User: The target is a fibronectin type-III domain of human collagen alpha-1(VII).

Target sequence: PVTDLQATELPGQRVRVSWSPVPGATQYRIIVRSTQGVERTLVLPGSQTAFDLDDVQAGLSYTVRVSARVGPREGSASVLTVRREPET

Starting nanobody, numbered sequentially along the chain: QVQLVESGGGSVQAGGSLRLSCAASGQTSSIFVLGWFRQAPGKEREGVAALLPEFGETYYADSVKGRFTVSLDNAKNTVYLQMNSLKPEDTALYYCAASLRTIVNVRNRNSYDYWGQGTQVTVSA

Predicted complex (target, then binder):
Amino acid sequence: PVTDLQATELPGQRVRVSWSPVPGATQYRIIVRSTQGVERTLVLPGSQTAFDLDDVQAGLSYTVRVSARVGPREGSASVLTVRREPET
Amino acid sequence: QVQLVESGGGSVQAGGSLRLSCAASGQTSSIFVLGWFRQAPGKEREGVAALLPEFGETYYADSVKGRFTVSLDNAKNTVYLQMNSLKPEDTALYYCAASLRTIVNVRNRNSYDYWGQGTQVTVSA
Repeated sequence: PVTDLQATELPGQRVRVSWSPVPGATQYRIIVRSTQGVERTLVLPGSQTAFDLDDVQAGLSYTVRVSARVGPREGSASVLTVRREPET
Repeated sequence: QVQLVESGGGSVQAGGSLRLSCAASGQTSSIFVLGWFRQAPGKEREGVAALLPEFGETYYADSVKGRFTVSLDNAKNTVYLQMNSLKPEDTALYYCAASLRTIVNVRNRNSYDYWGQGTQVTVSA
């Protein structure tokens, strides 16, 4: 399973999500869901352990689930949640 | 400022059930994530369950899935942990935690700033 799921705020309403490599992982599956119910799925190669969450909108919150596939098996997802304060 | 007070701990035989409560007060509308953690003697504090009030979603450690259920009573600002089919390895001091941060890893204790004093759960064989 992914153990070091973390995020850093970037300029331009972006958040970089990263994690430690999972030994033997061939793919990472990422599910991003917003409080408005929009859901996106990304599949990354096992060599990639970060991605940028673009267009993080004020007033919305997001969950980011990351799971690793090692061979035919997919491990349990780790969950990071992000909220953006409304603009004044 | 958030205050958390746990209750409901006690002793039970293996296979039994307990329900823990965590009453929250203070700036409760600012809470982003609520979590339950436990610490067994000689072990590190580990995340057991989390609840995201805005999403209505819950997450569990694999070791407790299917046995533990976290829920929230919004009217009372109280979070519950229903623990069924208890095992001796569930023996631990259980803590309620809250995070008001904008980025939270839901099972990482370092993402939480507010903690209760803990309530002891003891499961005998």

Expert: All structures and binding effects here are computed predictions rather than measurements.

User: True or false: editing the binder's Thr102 to Ile and Asn105 to Phe would boost its affinity.

Expert: False; predicted affinity goes down, so the starting design stays. In the binder's CDR3 loop, Ile102 keeps threonine's backbone hydrogen bond and contact with target Arg83. Phe105 gives up a hydrogen bond to the target's Leu5 backbone and lies against Leu5, Gln6, Ala7 and Leu80. That trade may be unfavorable, but either edit could be responsible.

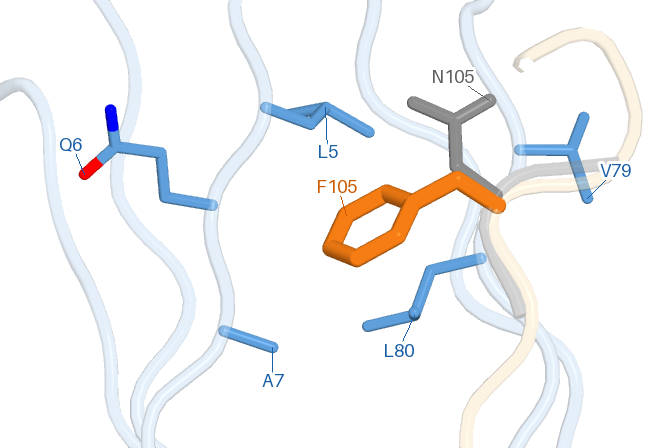
Asn105 to Phe, with the old side chain gray, the new one orange, and target residues including Leu5, Gln6, Ala7 and Leu80 blue. Only one of the repeated predictions is pictured each time, with dashes for its possible hydrogen bonds; the discussion ignores those that don't recur across predictions.

User: Do Ile31 to Phe and Tyr59 to Lys make this a better or a worse binder?

Expert: A much worse binder, as modelled. Ile31 in CDR1 only grazes target Arg83, while Tyr59 in CDR2 hydrogen-bonds to target Arg65 and rests against it and Val79. The mutant has no reliable placement. Lysine could repel Arg65, though the bulkier Phe31 may also matter.

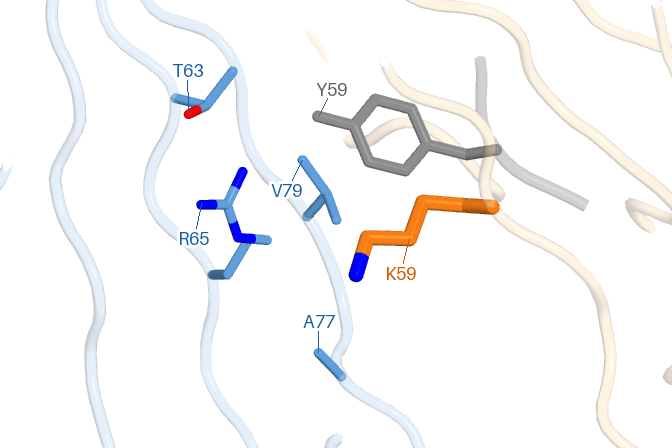
Tyr59 to Lys, with target Thr63, Arg65 and Val79.

User: Classify Phe55 to His with Asn105 to Ile: enhancing, neutral or detrimental?

Expert: Strongly detrimental in the prediction. Phe55 in CDR2 covers target Ser34, Thr35, Ser61, Tyr62 and Thr63, a patch that smaller, more polar histidine may suit less well. Isoleucine also lacks Asn105's hydrogen-bonding side chain. No convincing complex emerges, and the two effects cannot be separated.

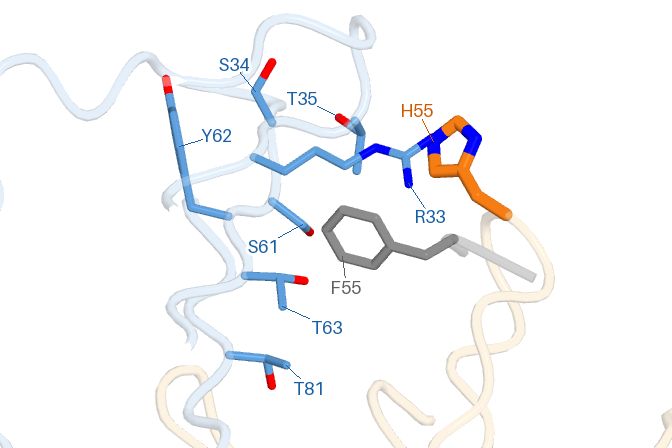
Phe55 to His, with target Ser34, Thr35, Ser61, Tyr62 and Thr63.

User: True or false: Glu57 to Ser and Tyr59 to Gln would raise affinity.

Expert: False; predicted affinity stays about level, and the starting design is kept. Ser57 loses glutamate's salt bridges to target Arg33 and Arg65, only brushing the latter. Gln59 still meets target Val79 but leaves Arg65. Meanwhile, binder Glu54 gains a salt bridge to target Arg83, and binder Val104 another hydrogen bond to target Thr81. Either the lost contacts matter little or these gains offset them.

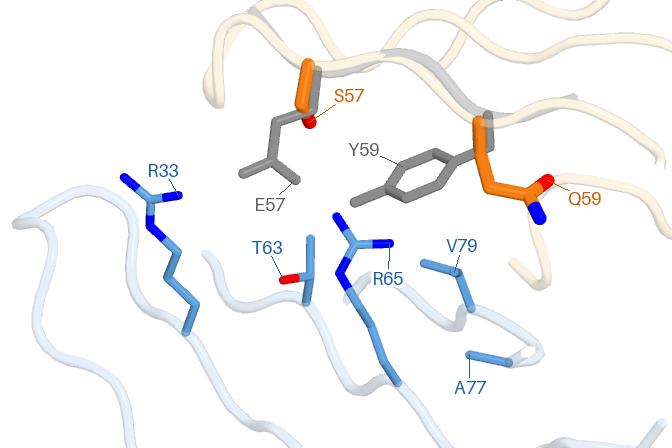
Glu57 to Ser and Tyr59 to Gln, with target Arg33, Arg65 and Val79.

User: Would Arg101 to Leu and Asn105 to Lys give a better or a worse binder?

Expert: A far worse one is predicted, with no dependable binding arrangement. Binder Arg101 hardly reaches target Arg83, so its contacts explain little. Long, charged lysine may be unable to reproduce Asn105's bond to the target's Leu5 backbone, but neither edit is isolated.

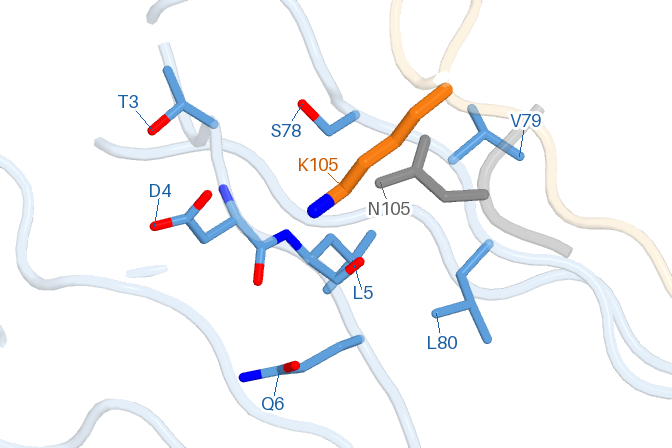
Asn105 to Lys, laid onto the earlier design's pose, with target Asp4, Leu5 and Gln6.

User: Is Ile103 to Tyr enhancing, neutral or detrimental?

Expert: Detrimental, by the prediction. Ile103 in CDR3 sits against target Ala7, Leu80 and Val82, a nonpolar patch on the strands. Tyrosine keeps Ala7 and Val82, reaches Val15 and hydrogen-bonds to Glu9, but loses Leu80. The rigid ring may fit less comfortably despite its new bond.

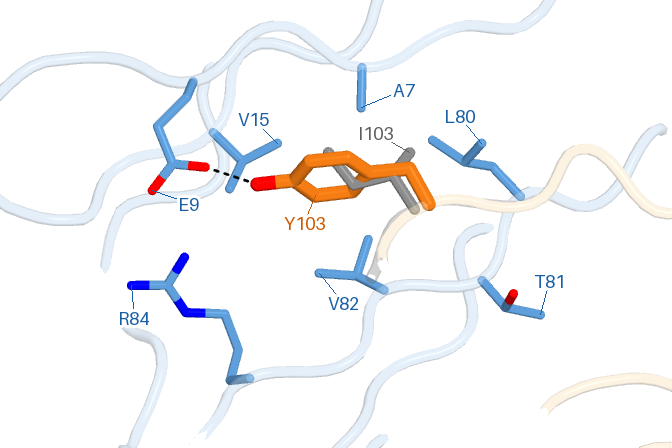
Ile103 to Tyr, with target Ala7, Glu9, Val15, Leu80 and Val82.

User: True or false: Ile103 to Asn would strengthen binding.

Expert: False; predicted affinity falls sharply, and the mutant cannot be placed with confidence. A short, polar amide probably makes a poor substitute for isoleucine against the target's Ala7, Leu80 and Val82.

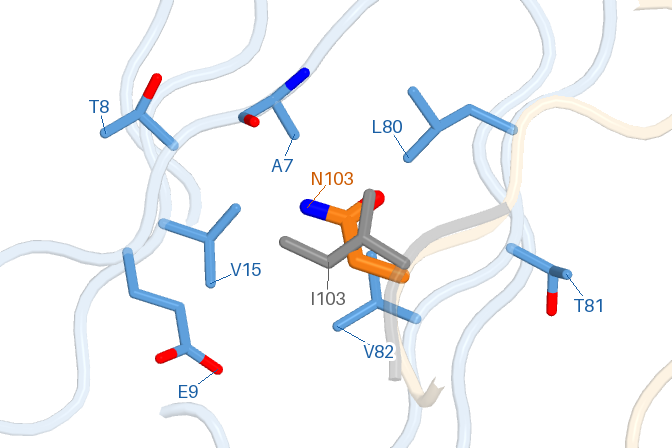
Ile103 to Asn, laid onto the earlier design's pose, with target Ala7, Leu80 and Val82.

User: Does Val104 to Tyr make the binder better or worse?

Expert: Much worse, as computed. Val104 pairs backbone to backbone with target Thr81, in the middle of a CDR3 stretch running along the target's strand. With tyrosine, the complex becomes uncertain. Valine favors an extended backbone, and a large ring may crowd that pairing.

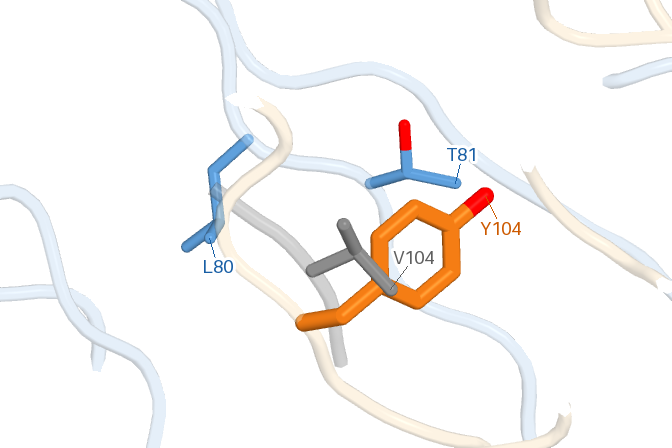
Val104 to Tyr, with target Leu80 and Thr81.

User: How would you classify Leu52 to Ser with Tyr59 to Phe?

Expert: Detrimental in the prediction, with no well-defined pose. Serine shortens the CDR2 side chain that leans on target Thr81, and phenylalanine lacks the hydroxyl for bonding to target Arg65. The comparable Gln59 mutant also lacks that bond, which points tentatively to Ser52.

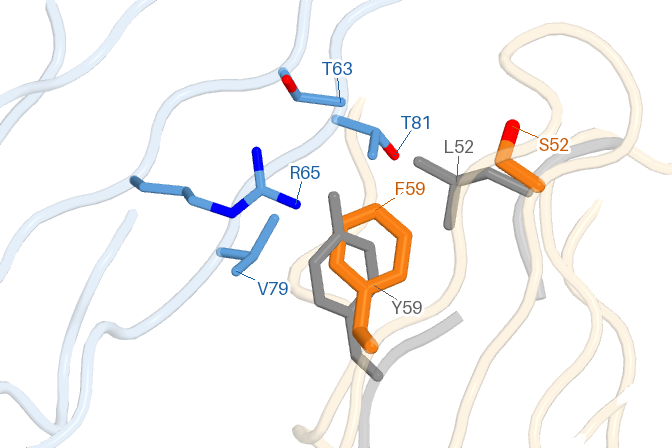
Leu52 to Ser and Tyr59 to Phe, with target Arg65, Val79 and Thr81.

User: True or false: Phe55 to Ile would boost affinity.

Expert: False; predicted affinity drops steeply, and no trustworthy pose remains. Isoleucine is still hydrophobic, but lacks the flat face that phenylalanine spreads over the target's Ser34, Thr35 and Ser61 through Thr63. This lone edit suggests that the ring's size and shape matter.

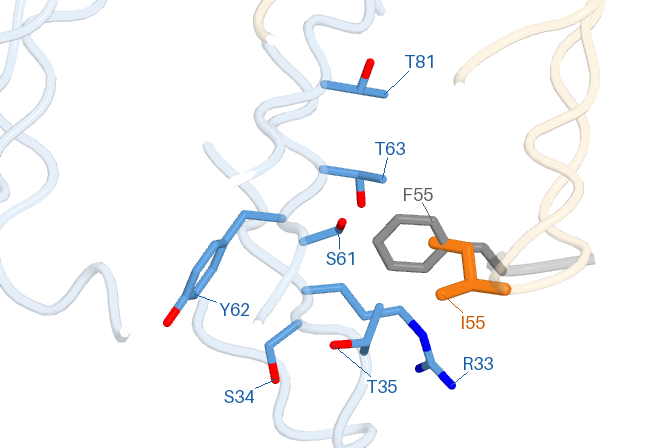
Phe55 to Ile, with target Ser34, Thr35, Ser61, Tyr62 and Thr63.

User: Do Thr102 to Asn and Ile103 to Met yield a better or a worse binder?

Expert: A better binder is predicted, and this becomes the best design so far. Asn102 retains the backbone pairing and contact with target Arg83 and adds a hydrogen bond to it. Met103 keeps target Ala7 and Val82, exchanging Leu80 for Thr8 and Glu9. Its flexible, nonpolar chain may follow this surface well, though either edit could supply the gain.

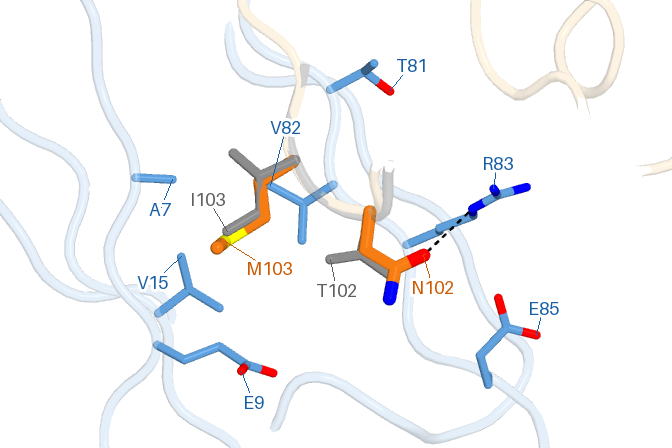
Thr102 to Asn and Ile103 to Met, with target Ala7, Glu9, Val82 and Arg83.

User: On that design, is Asn105 to Phe enhancing, neutral or detrimental?

Expert: Strongly detrimental, as modelled. The ring again lies across target Leu5, Gln6, Ala7 and Leu80 at the expense of the bond to Leu5's backbone. Binder Glu54 also loses contact with target Thr35. With the edit now isolated, asparagine's small polar side chain appears more valuable than broader hydrophobic contact.

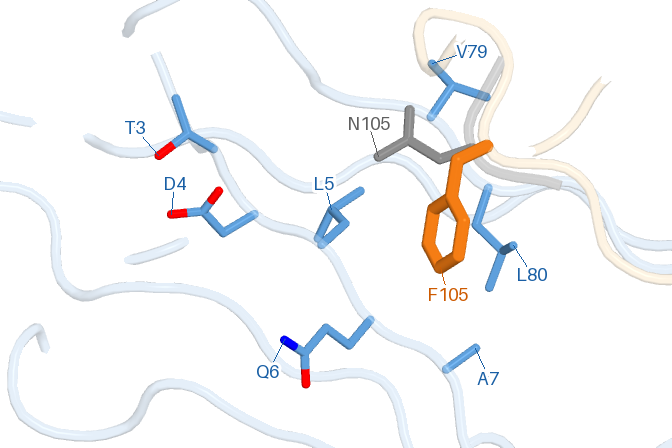
Asn105 to Phe, with target Leu5, Gln6, Ala7 and Leu80.

User: True or false: Glu54 to Asp would increase affinity.

Expert: True, predicted affinity goes up, making this the best design so far. Asp54 in CDR2 keeps the hydrogen bond to target Ser61 and gives up glutamate's contact with Thr35. The contacts alone do not explain the gain; perhaps a shorter side chain holds the same bond with less loss of freedom.

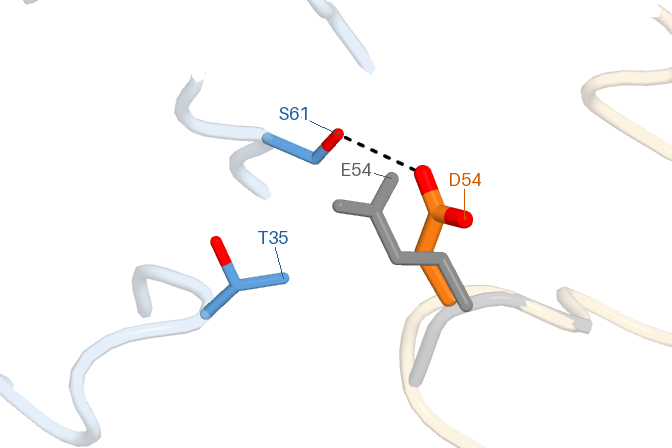
Glu54 to Asp, with target Thr35 and Ser61.

User: Would Phe32 to Tyr and Leu100 to Asn leave a better or a worse binder?

Expert: A far worse binder is expected, with its placement unresolved. Phe32 in CDR1 nestles against target Ser61, Thr81, Val82 and Arg83, where an added hydroxyl may not fit. Leu100 bonds to Arg83 through its backbone, which asparagine could still do unless the loop shifts. Either edit may be at fault.

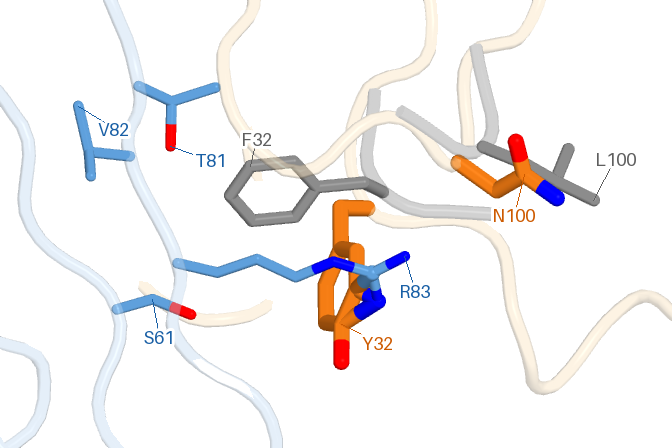
Phe32 to Tyr and Leu100 to Asn, with target Ser61, Thr81, Val82 and Arg83.

User: Classify Glu57 to Lys together with Val104 to Ile.

Expert: Strongly detrimental in the prediction, with no credible complex. Glu57 forms a salt bridge with target Arg33 in the best design so far, and lysine would put like charges together. That could cost more than neutral serine does. Ile104 might also crowd the backbone pairing with target Thr81.

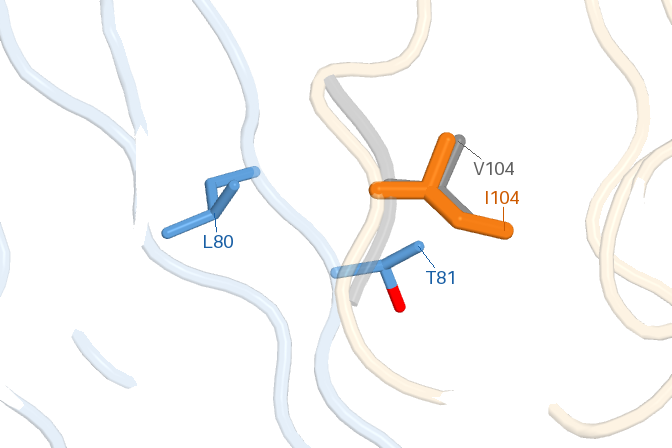
Val104 to Ile, with target Leu80 and Thr81.

User: True or false: Tyr59 to Val and Arg107 to Met would improve affinity.

Expert: True, predicted affinity rises, and this is now the best design so far. Tyr59 by this stage contacts only target Val79, which valine also reaches. Binder Glu57 regains its salt bridge to target Arg65, and binder Val106 takes up contact with target Thr81 as binder Leu52 loses it. The smaller Val59 may allow this adjustment. Position 107 has no stable target contact before or after, but could contribute indirectly.

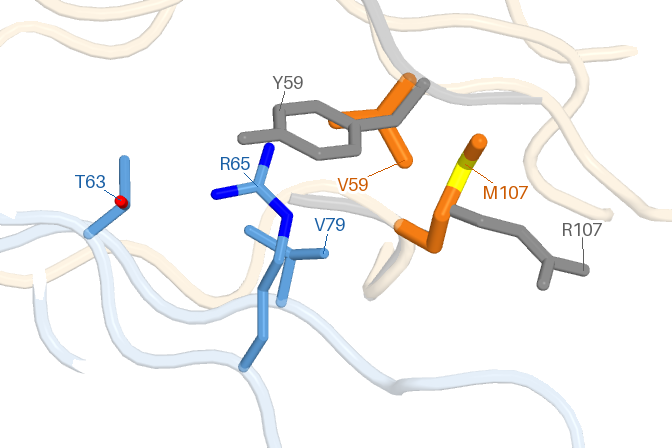
Tyr59 to Val and Arg107 to Met, with target Thr63, Arg65 and Val79.

User: Do Phe32 to Leu and Met103 to Leu make it a better or a worse binder?

Expert: A much worse binder, by the prediction. Leu32 keeps target Thr81 and Arg83 but loses Ser61 and Val82, and binder Asp54 loses its bond to Ser61. Leu103 retains methionine's contacts with target Ala7, Thr8, Val15 and Val82, but not Glu9. Removing the ring plausibly loosens the region around Ser61, although the leucine at 103 may share the cost.

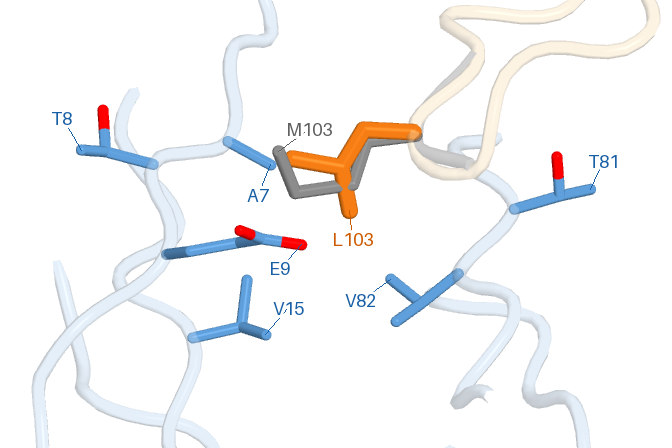
Met103 to Leu, with target Ala7, Thr8, Glu9, Val15 and Val82.

User: Which design is best overall, and what does this target want?

Expert: The best carries Glu54 to Asp, Tyr59 to Val, Thr102 to Asn, Ile103 to Met and Arg107 to Met. It is predicted to bind far better than the start, with a confidently modelled interface.

Final sequence: QVQLVESGGGSVQAGGSLRLSCAASGQTSSIFVLGWFRQAPGKEREGVAALLPDFGETVYADSVKGRFTVSLDNAKNTVYLQMNSLKPEDTALYYCAASLRNMVNVMNRNSYDYWGQGTQVTVSA

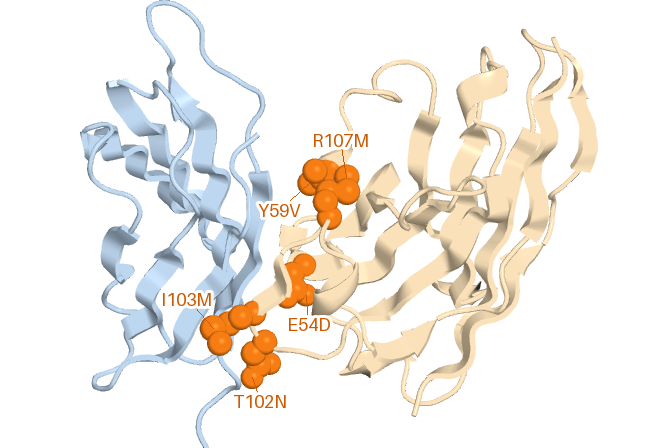
The whole final complex, target pale blue and binder pale orange, with side chains that differ from the start as orange spheres.

The predictions favor a CDR3 whose backbone pairs with target Val79, Thr81 and Arg83 through binder positions 106, 104 and 102. Along it, they favor asparagine at 102 for Arg83, flexible nonpolar methionine at 103 for the patch around Ala7 and Val82, compact valine at 104, and asparagine at 105 for the target's Leu5 backbone.

Elsewhere, they favor phenylalanine at binder positions 32 and 55, and a short acid at 54 for target Ser61. Glutamate at 57 suits the target's Arg33 and Arg65, though it appears replaceable, and valine at 59 suffices for target Val79.

They argue against large rings at binder positions 103 through 105, a short polar residue at 103, and losing the ring at 55. On the weaker evidence of paired edits, they also disfavor changing Phe32 and placing lysine at 57 or 59, beside the target's arginines.